# Redesigning a helical minibinder against a RodZ-like domain

The target was the cytoskeleton protein RodZ-like C-terminal domain-containing protein from Roseomonas sp. TAS13; RodZ proteins help rod-shaped bacteria keep their shape. The binder was a 91-residue minibinder built from helices. Every structure and every change in binding described here was computed by a model; none was measured in an experiment.

Target sequence: MIKRQDGQGRIVLRAAPGPGEGSWVQIRAKGASRPLLSRLLRPGETYTVPAGEGMTLTTGKADALEIIVDGQTSPFLAGRTNVVRDIPLDPDRLRNPAPAGG

Starting design: SSEEEEREIKDRIIAASNSPEMAKFILKDIAEEKPEEARRKLLLLRRAVERAIKEEARRKRASKKVLRNLKIFHRFINEAIKEVEAELAAQ

A model of the two together, with the target as the first chain:
Amino acid sequence: MIKRQDGQGRIVLRAAPGPGEGSWVQIRAKGASRPLLSRLLRPGETYTVPAGEGMTLTTGKADALEIIVDGQTSPFLAGRTNVVRDIPLDPDRLRNPAPAGG
Amino acid sequence: SSEEEEREIKDRIIAASNSPEMAKFILKDIAEEKPEEARRKLLLLRRAVERAIKEEARRKRASKKVLRNLKIFHRFINEAIKEVEAELAAQ
Repeated sequence: MIKRQDGQGRIVLRAAPGPGEGSWVQIRAKGASRPLLSRLLRPGETYTVPAGEGMTLTTGKADALEIIVDGQTSPFLAGRTNVVRDIPLDPDRLRNPAPAGG
Repeated sequence: SSEEEEREIKDRIIAASNSPEMAKFILKDIAEEKPEEARRKLLLLRRAVERAIKEEARRKRASKKVLRNLKIFHRFINEAIKEVEAELAAQ
């Protein structure tokens, strides 16, 4: 039996496998002076986002990163390249991103 | 640990060689540390970047993009060192 958890352990970051160099990821909790995580995810590496609200993700190379929500790749980064900032680490928003402009 | 620090340095170099925009983020991350620790890390990183530039320049199939991005990163590092040293001198 799987316990439902809002936002906890549901988001996995994965650097795309293959010949690339990976993507630098930076996770910052709202109000924090230092990021919770700031490191390179090498190709194929994963990081499970800890539970929390108000956390954001910045990636240095969006096209090299997959954001996986409940085992499915989020469409949030589709078509995005290079640096993407302040991505909300919220499963519902990542699964159903706001329409364009929002 | 020294091994963890070496891995972090290598990772920052890889990231900066791919994305000059991310290079700015990863330097701001270091600048958020205490000034003396930031200076120490920046000096180590600068040395490693200088080696990476020399190594890439000697390769038969040297990447112009990697060289350009690393030289940009080197410039950002020097600017960050100046800022941190000014902060330390003001203490």

In the starting model, the binder laid its first two helices against the target, across strands that carry Trp24, Leu40 and Thr58 and loops that carry Arg42, Gly60 and Val83. From helix 1, Asp11 paired with the target's Arg42 and also touched Trp24 and Leu40, while Arg12 and Ala15 rested on Trp24. Ile14 reached Leu40 and the target's Glu21, and Asn18 hydrogen-bonded to that same Glu21. From helix 2, Met22 and Ile26 covered Trp24, Phe25 sat against Thr58, Val83 and Arg85, and the binder's own Glu21 touched Val83. Farther along, Asp29 hydrogen-bonded to Ser38, and Glu32 formed a salt bridge with the target's Arg28. The site was therefore mixed: a greasy center around Trp24 and Leu40, with several arginines around it.

Each mutant below was compared with the parent, meaning the best design up to that point.

1. The first mutation was M22Q, on helix 2. Met22 had packed against the target's Trp24 and Gly60. The mutant was predicted to bind better than the starting design and became the parent. Gln22 kept both of those contacts, and its side chain added a hydrogen bond to the backbone of Trp24. A polar side chain long enough to stay in contact while making that bond probably suited this spot better than a purely greasy one.

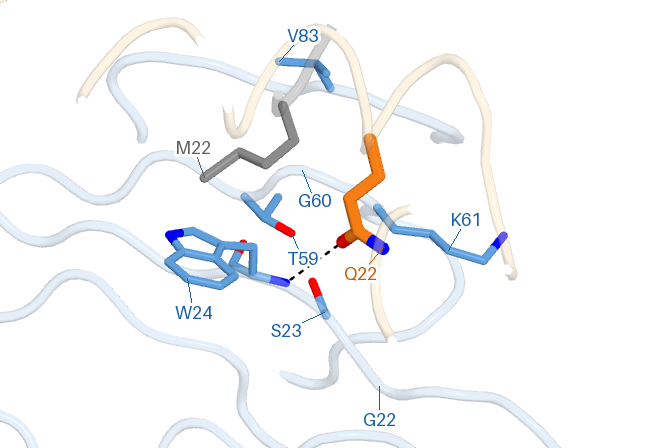
Close-up of M22Q, with the old side chain in gray, the new one in orange and the target's residues, among them Trp24, Gly60 and Lys61, in blue. Each close-up shows one of several predicted models, with close polar atoms joined by dashes; a bond that most other predictions lack is treated as absent in the text.

2. The next mutant, Q22M/F25E, restored methionine at position 22 and put a charge at position 25. In the parent, Gln22 held the backbone of Trp24, and Phe25 lay against the target's Trp24, Thr58, Gly60 and Val83. The double mutant ranked far lower, and the parent stayed in place. The model could no longer dock it with any confidence, so there were no new contacts to read. Glutamate is a poor substitute for an aromatic ring on a largely nonpolar patch, which may account for part of the loss, but the two mutations were not separated.

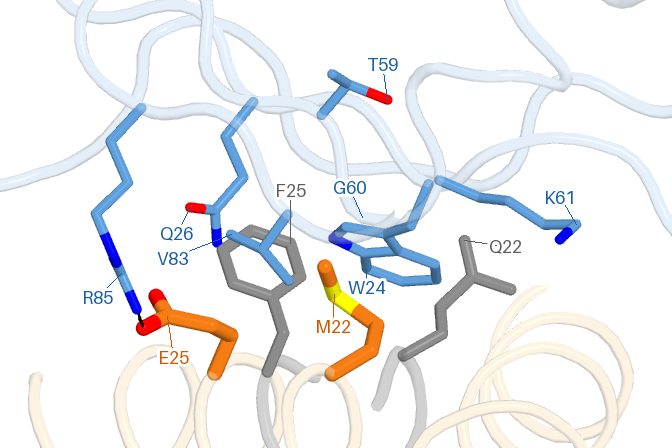
Close-up of Q22M/F25E, drawn with target residues including Trp24, Gly60, Val83 and Arg85.

3. K28D reversed a charge on helix 2. Lys28 had sat near the target's Arg85, positive beside positive. The mutant ranked level with the parent, which was kept. Asp28 did form a salt bridge with Arg85, and the binder's Arg7 no longer crowded the target's Arg39, another pair of like charges. Both changes look favorable on paper, yet the prediction did not move, and the contacts do not say why.

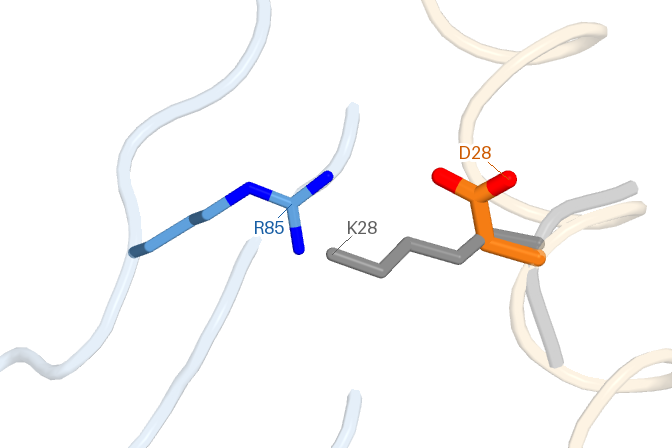
Close-up of K28D beside the target's Arg85.

4. E21Q/F25L changed two nearby residues on helix 2. The binder's Glu21 had touched the target's Asn82, while Phe25 covered Trp24, Thr58, Gly60 and Val83. This mutant was predicted to bind better and became the new parent. Gln21 made only light contact with Asn82 and Val83, and Leu25 settled on Gln26 and Thr58. The listed contacts were thinner than before, so they do not explain the gain. Leucine did keep position 25 nonpolar, but the credit belongs to the pair.

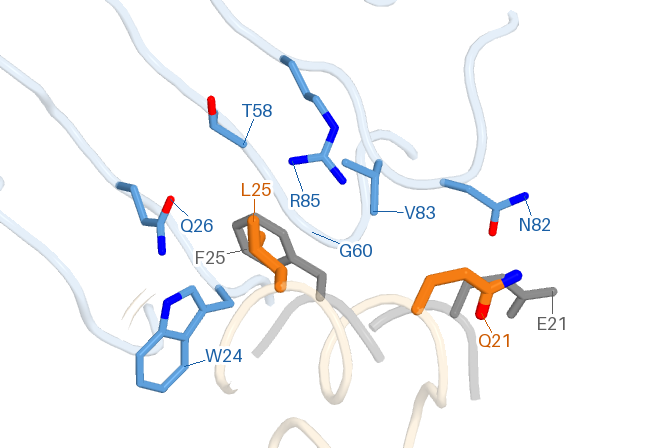
Close-up of E21Q/F25L, drawn with target residues including Gln26, Thr58, Asn82 and Val83.

5. D11V replaced an acid on helix 1 with a small greasy residue. Asp11 had formed a salt bridge with the target's Arg42 and packed against Leu40. The mutant ranked far lower, and the parent remained. No dependable placement on the target survived. Because this was a single mutation, the loss can be laid to position 11, and the likely reason is that valine has no charge to offer Arg42.

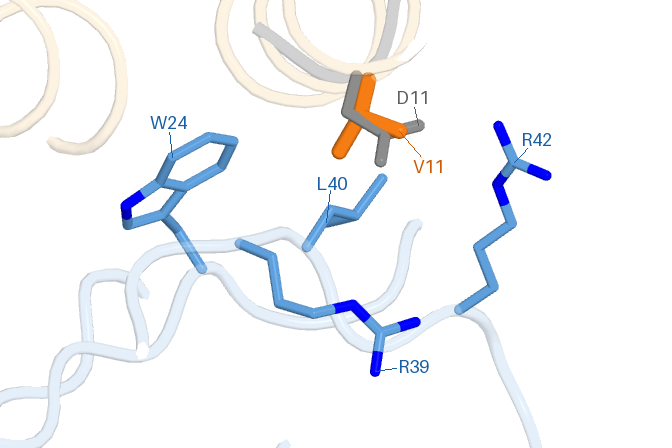
Close-up of D11V, with the mutant laid onto the parent's pose near the target's Leu40 and Arg42.

6. R12I/S19N paired a mutation on helix 1 with one in the loop that follows it. Arg12 had rested on the target's Trp24; Ser19 had no lasting contact with the target. Binding was predicted to be greatly diminished, and the parent was retained. Even so, Ile12 still lay on Trp24, Asn19 just grazed Lys61, and the binder's Asp29 picked up a hydrogen bond to Gln26. Nothing in these contacts accounts for so large a drop, and this mutant alone could not show which mutation was to blame.

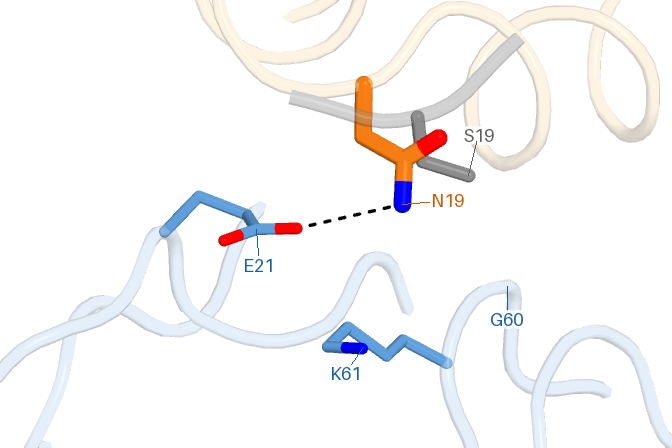
Close-up of S19N near the target's Glu21, Gly60 and Lys61.

7. L25I/E32D made two conservative swaps on helix 2. Leu25 had packed against the target's Gln26 and Thr58, and Glu32 had paired with Arg28. The mutant ranked lower, a plain loss, and was set aside. Ile25 touched Gln26 and Val83, and its backbone hydrogen-bonded to Gln26. Asp32, however, lost the salt bridge and only brushed the target's Ser33. Aspartate is shorter than glutamate, which may be why the pairing failed, though the isoleucine could have contributed to the loss.

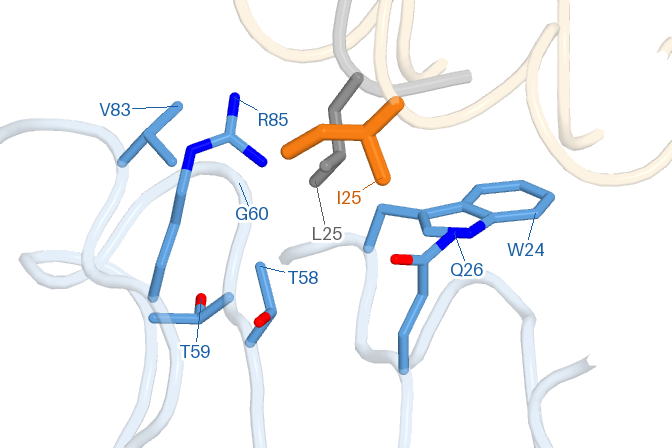
Close-up of L25I, drawn with target residues including Gln26, Thr58 and Val83.

8. N18S/E79K joined a mutation near the end of helix 1 to one on helix 4. Asn18 had packed against the target's Glu21, while Glu79 lay away from the target altogether. The mutant was predicted to bind better and took over as the parent. Ser18 still touched the target's Glu21, and Lys79 remained out of reach. Elsewhere, the binder's Ile14 gained contact with that Glu21, and its Glu33 packed against the target's Arg34. These additions may have helped, but the contacts do not show how to divide the gain between the two mutations.

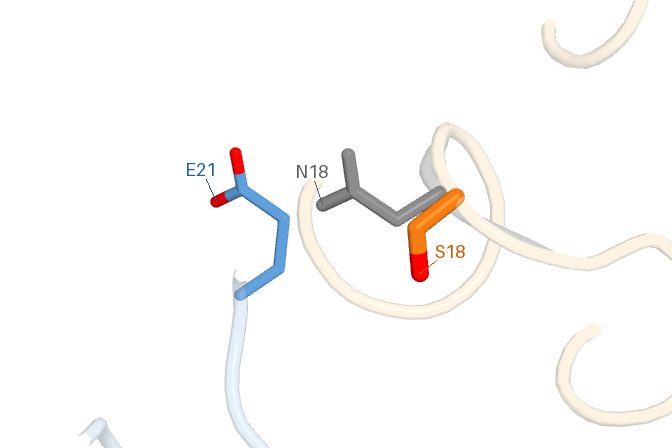
Close-up of N18S beside the target's Glu21.

9. A15V/S19T added bulk at two positions. Ala15 had packed on the target's Trp24, and Ser19 had made no steady contact. The mutant ranked far lower, so the parent was unchanged. Val15 moved its contact from Trp24 to Leu40, and Thr19 merely grazed Lys61. The binder's Asp29 gained contact with Ser38, but Ile14 lost Leu40, Gln22 lost its packing on Trp24, and Glu33 lost Arg34. The added size probably disturbed a close fit, although either mutation could have done it.

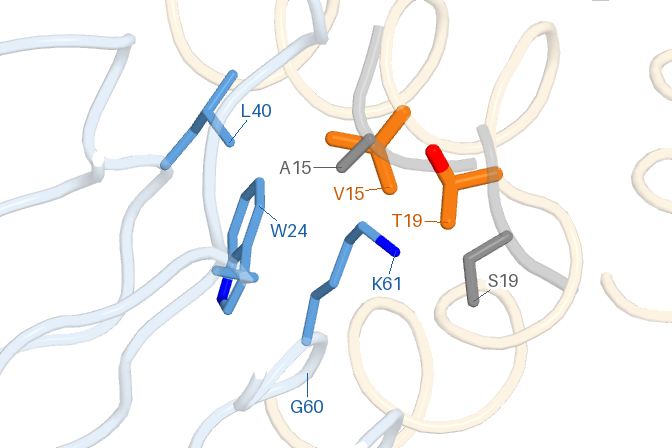
Close-up of A15V/S19T, drawn with the target's Trp24, Leu40, Gly60 and Lys61.

10. R12I was next, this time by itself. As before, Arg12 lay on the target's Trp24. The mutant ranked about equal to the parent, which was kept. Ile12 covered Trp24 just as the arginine had; Gln22 gained contact with Lys61, and Leu25 lost its touch on Trp24. Both side chains could evidently rest on the tryptophan in the model. The result also casts suspicion on S19N for the earlier collapse of R12I/S19N, unless the two mutations interfered with each other or the changes made to the parent since then mattered.

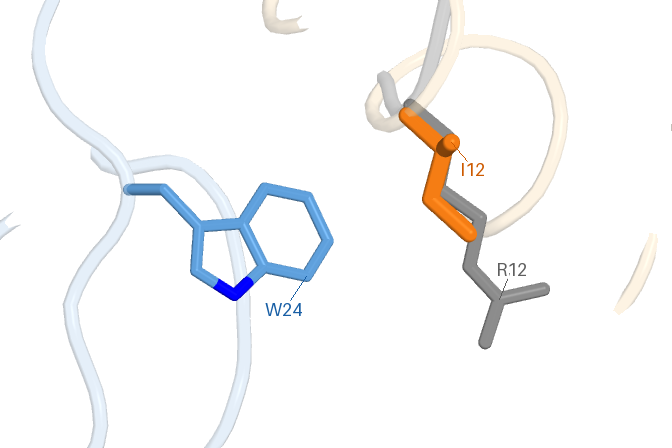
Close-up of R12I on the target's Trp24.

11. A15I/E32W placed large side chains at two contact positions. Ala15 had touched the target's Trp24, and Glu32 had formed its salt bridge with Arg28. Predicted binding fell steeply, and the parent stayed. The mutant had no reliable docked position, so neither new side chain could be assigned contacts. Tryptophan carries no charge to pair with Arg28, a likely part of the problem, but the mutation at position 15 came with it.

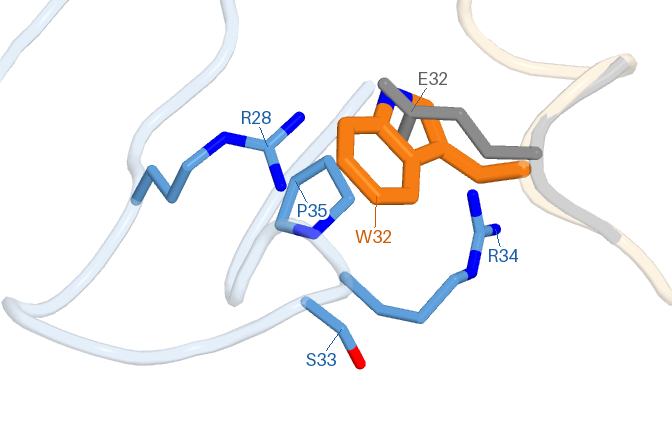
Close-up of E32W, with the mutant laid onto the parent's pose near the target's Arg28, Ser33 and Arg34.

12. A15S/L25N made two contact positions more polar. Ala15 had packed on the target's Trp24, and Leu25 on Trp24, Gln26 and Thr58. The mutant was predicted to bind much worse and was not carried forward. Again the model found no trustworthy pose. Asparagine is polar where leucine had been greasy, which probably hurt at position 25; how much the serine mattered cannot be told.

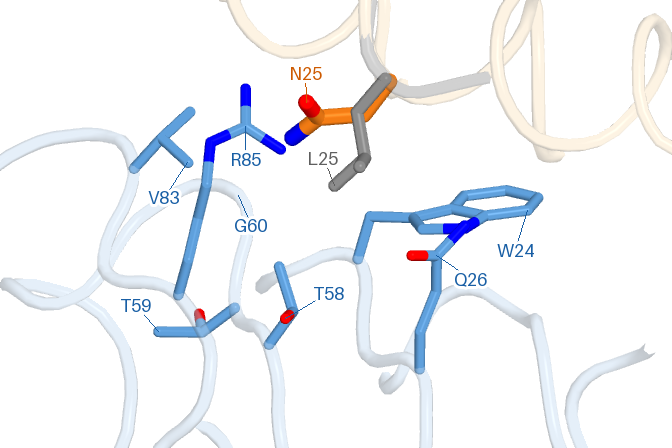
Close-up of L25N, with the mutant laid onto the parent's pose near target residues including Trp24, Gln26 and Thr58.

13. Q22N shortened a side chain while keeping its chemical group. Gln22 had hydrogen-bonded to the backbone of the target's Trp24 and packed on Trp24 and Gly60. This single mutation sent the design far down the ranking, and the parent held. Asn22 touched only Gly60, and the binder's Glu33 lost both its packing and its salt bridge with the target's Arg34. Asparagine was probably too short to keep the hold on Trp24.

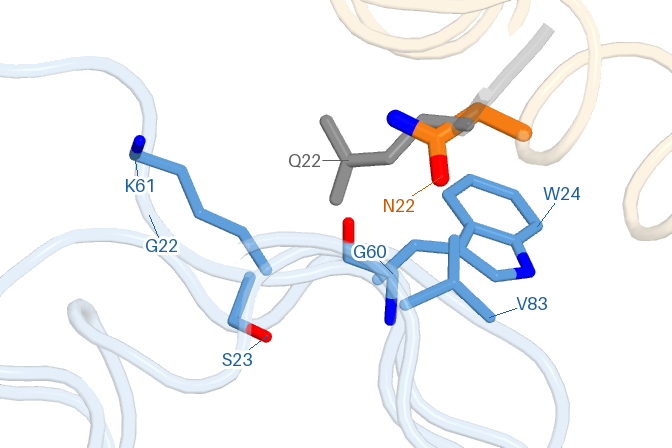
Close-up of Q22N, drawn with target residues including Trp24, Gly60 and Lys61.

14. R12I/D29L combined the isoleucine already tried at position 12 with a greasy residue at position 29. Arg12 had lain on the target's Trp24, and Asp29 had hydrogen-bonded to Ser38. The mutant ranked higher and became the parent. Ile12 stayed on Trp24, Leu29 packed against Gln26, and the whole binder shifted. Asp11 now touched Trp24 and hydrogen-bonded to the backbone of Leu40, and Ala15 reached Leu40. In exchange, Ile14 and Ser18 left the target's Glu21, and Gln22 lost its packing on Trp24. Since R12I alone had changed little, D29L probably mattered, either by itself or in combination.

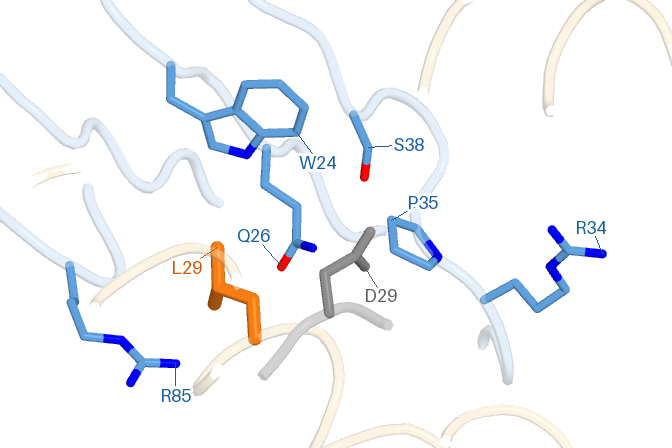
Close-up of D29L, drawn with target residues including Gln26, Ser38 and Arg85.

15. E8Y/K34D mutated the first helix and a loop. Glu8 had skimmed the target's Trp24 and Ser38, and the binder's Lys34 had made no steady contact with the target. The mutant ranked on a par with the parent, which was kept. Tyr8 packed on Trp24, and Ile14 and Ser18 returned to the target's Glu21. Against that, Asp11 lost its bonds to Leu40 and Arg42, Ala15 lost Leu40, and Asp34 touched nothing steadily. These gains and losses may simply have offset each other.

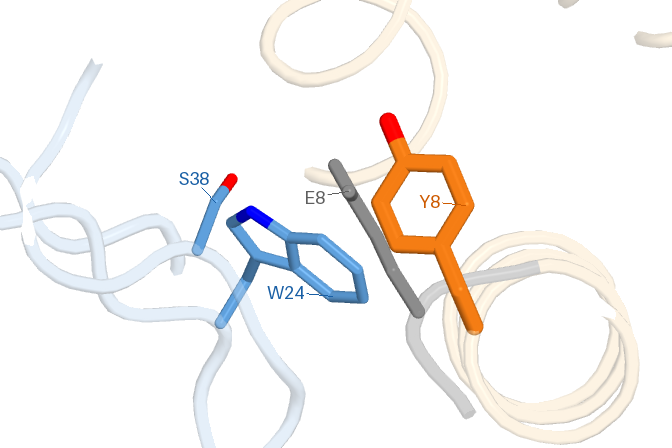
Close-up of E8Y near the target's Trp24 and Ser38.

16. E36R/E50K reversed two charges on helix 3. Neither glutamate had been in steady contact with the target. Predicted binding was essentially unchanged, and the parent stood. Arg36 and Lys50 made no steady contact either, and their distance from the interface is the likely reason for the flat result.

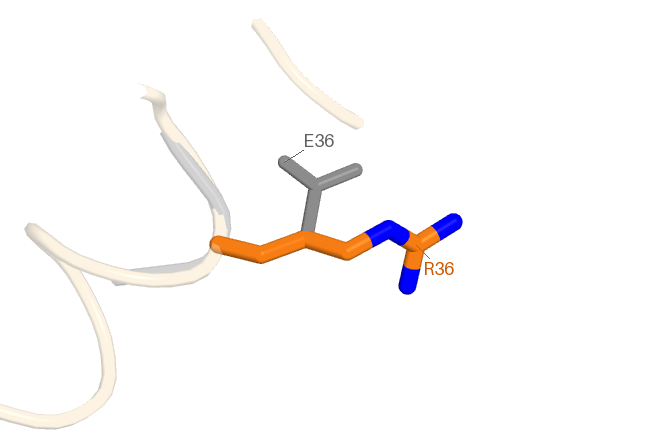
Close-up of E36R, with no target residue close enough to be drawn.

17. Q22M/E32L removed two polar side chains from helix 2. In the shifted pose, Gln22 had hydrogen-bonded to the backbone of the target's Gly22 and Trp24 and packed on Gly60 and Lys61, while Glu32 had paired with Arg85. The mutant ranked far lower, and the parent was kept. Its placement on the target became unreliable. Methionine and leucine cannot replace those hydrogen bonds or that salt bridge, which probably explains the fall, though not how to share it between them.

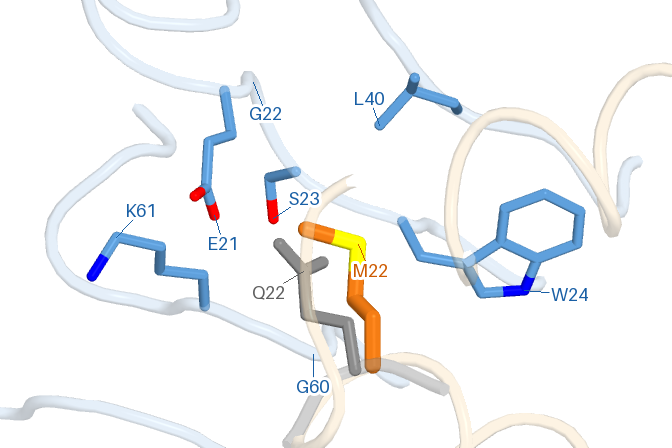
Close-up of Q22M, drawn with target residues including Gly22, Trp24, Gly60 and Lys61.

The best design overall was the R12I/D29L mutant, which also carried M22Q, E21Q/F25L and N18S/E79K from earlier rounds. It ranked far higher than the starting design, and the model placed it with confidence.

Final design: SSEEEEREIKDIIIAASSSPQQAKLILKLIAEEKPEEARRKLLLLRRAVERAIKEEARRKRASKKVLRNLKIFHRFINKAIKEVEAELAAQ

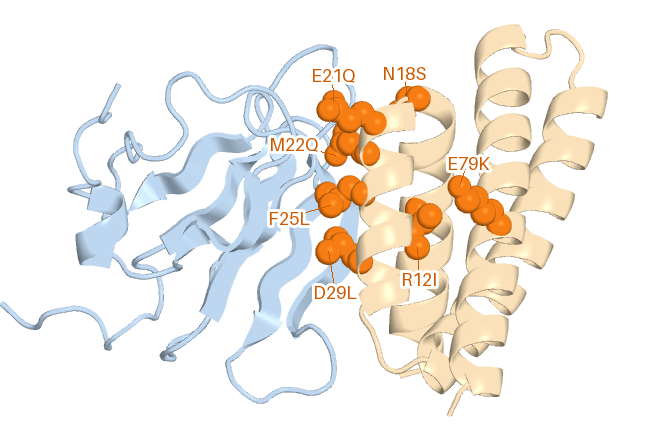
The whole final complex, with the target in pale blue, the binder in pale orange and the side chains that differ from the starting design shown as orange spheres.

What does this target want from a binder? The predictions favor two helices that cover Trp24 and Leu40 while answering the arginines and exposed backbone around them.

The clearest lessons come from single mutations. Position 11 calls for an acid: Asp11 pairs with the target's Arg42, and valine there was costly in the model. Position 22 calls for glutamine, long enough to bond with the backbone of Trp24. Asparagine failed alone, and methionine was weaker in the starting design and failed twice in company. Position 12 is more forgiving, since arginine and isoleucine both covered Trp24.

Other lessons are less certain because mutations came together. Position 25 seems to want a greasy side chain, with leucine the best supported; both mutants with a polar residue there collapsed. Leucine at 29 is favored alongside Ile12. Position 32 seems to want glutamate, which paired with Arg28 and later with Arg85; aspartate, tryptophan and leucine all came with losses. Ala15 and Ser19 are best left small and unchanged, as every mutant that altered either one fell far, though never through that mutation alone.

The predictions advise against removing the acid at 11, shortening the glutamine at 22, or placing polar groups at 25. They also suggest expecting little from a new charge or ring merely because it gains a contact: K28D and E8Y/K34D each did so without ranking higher.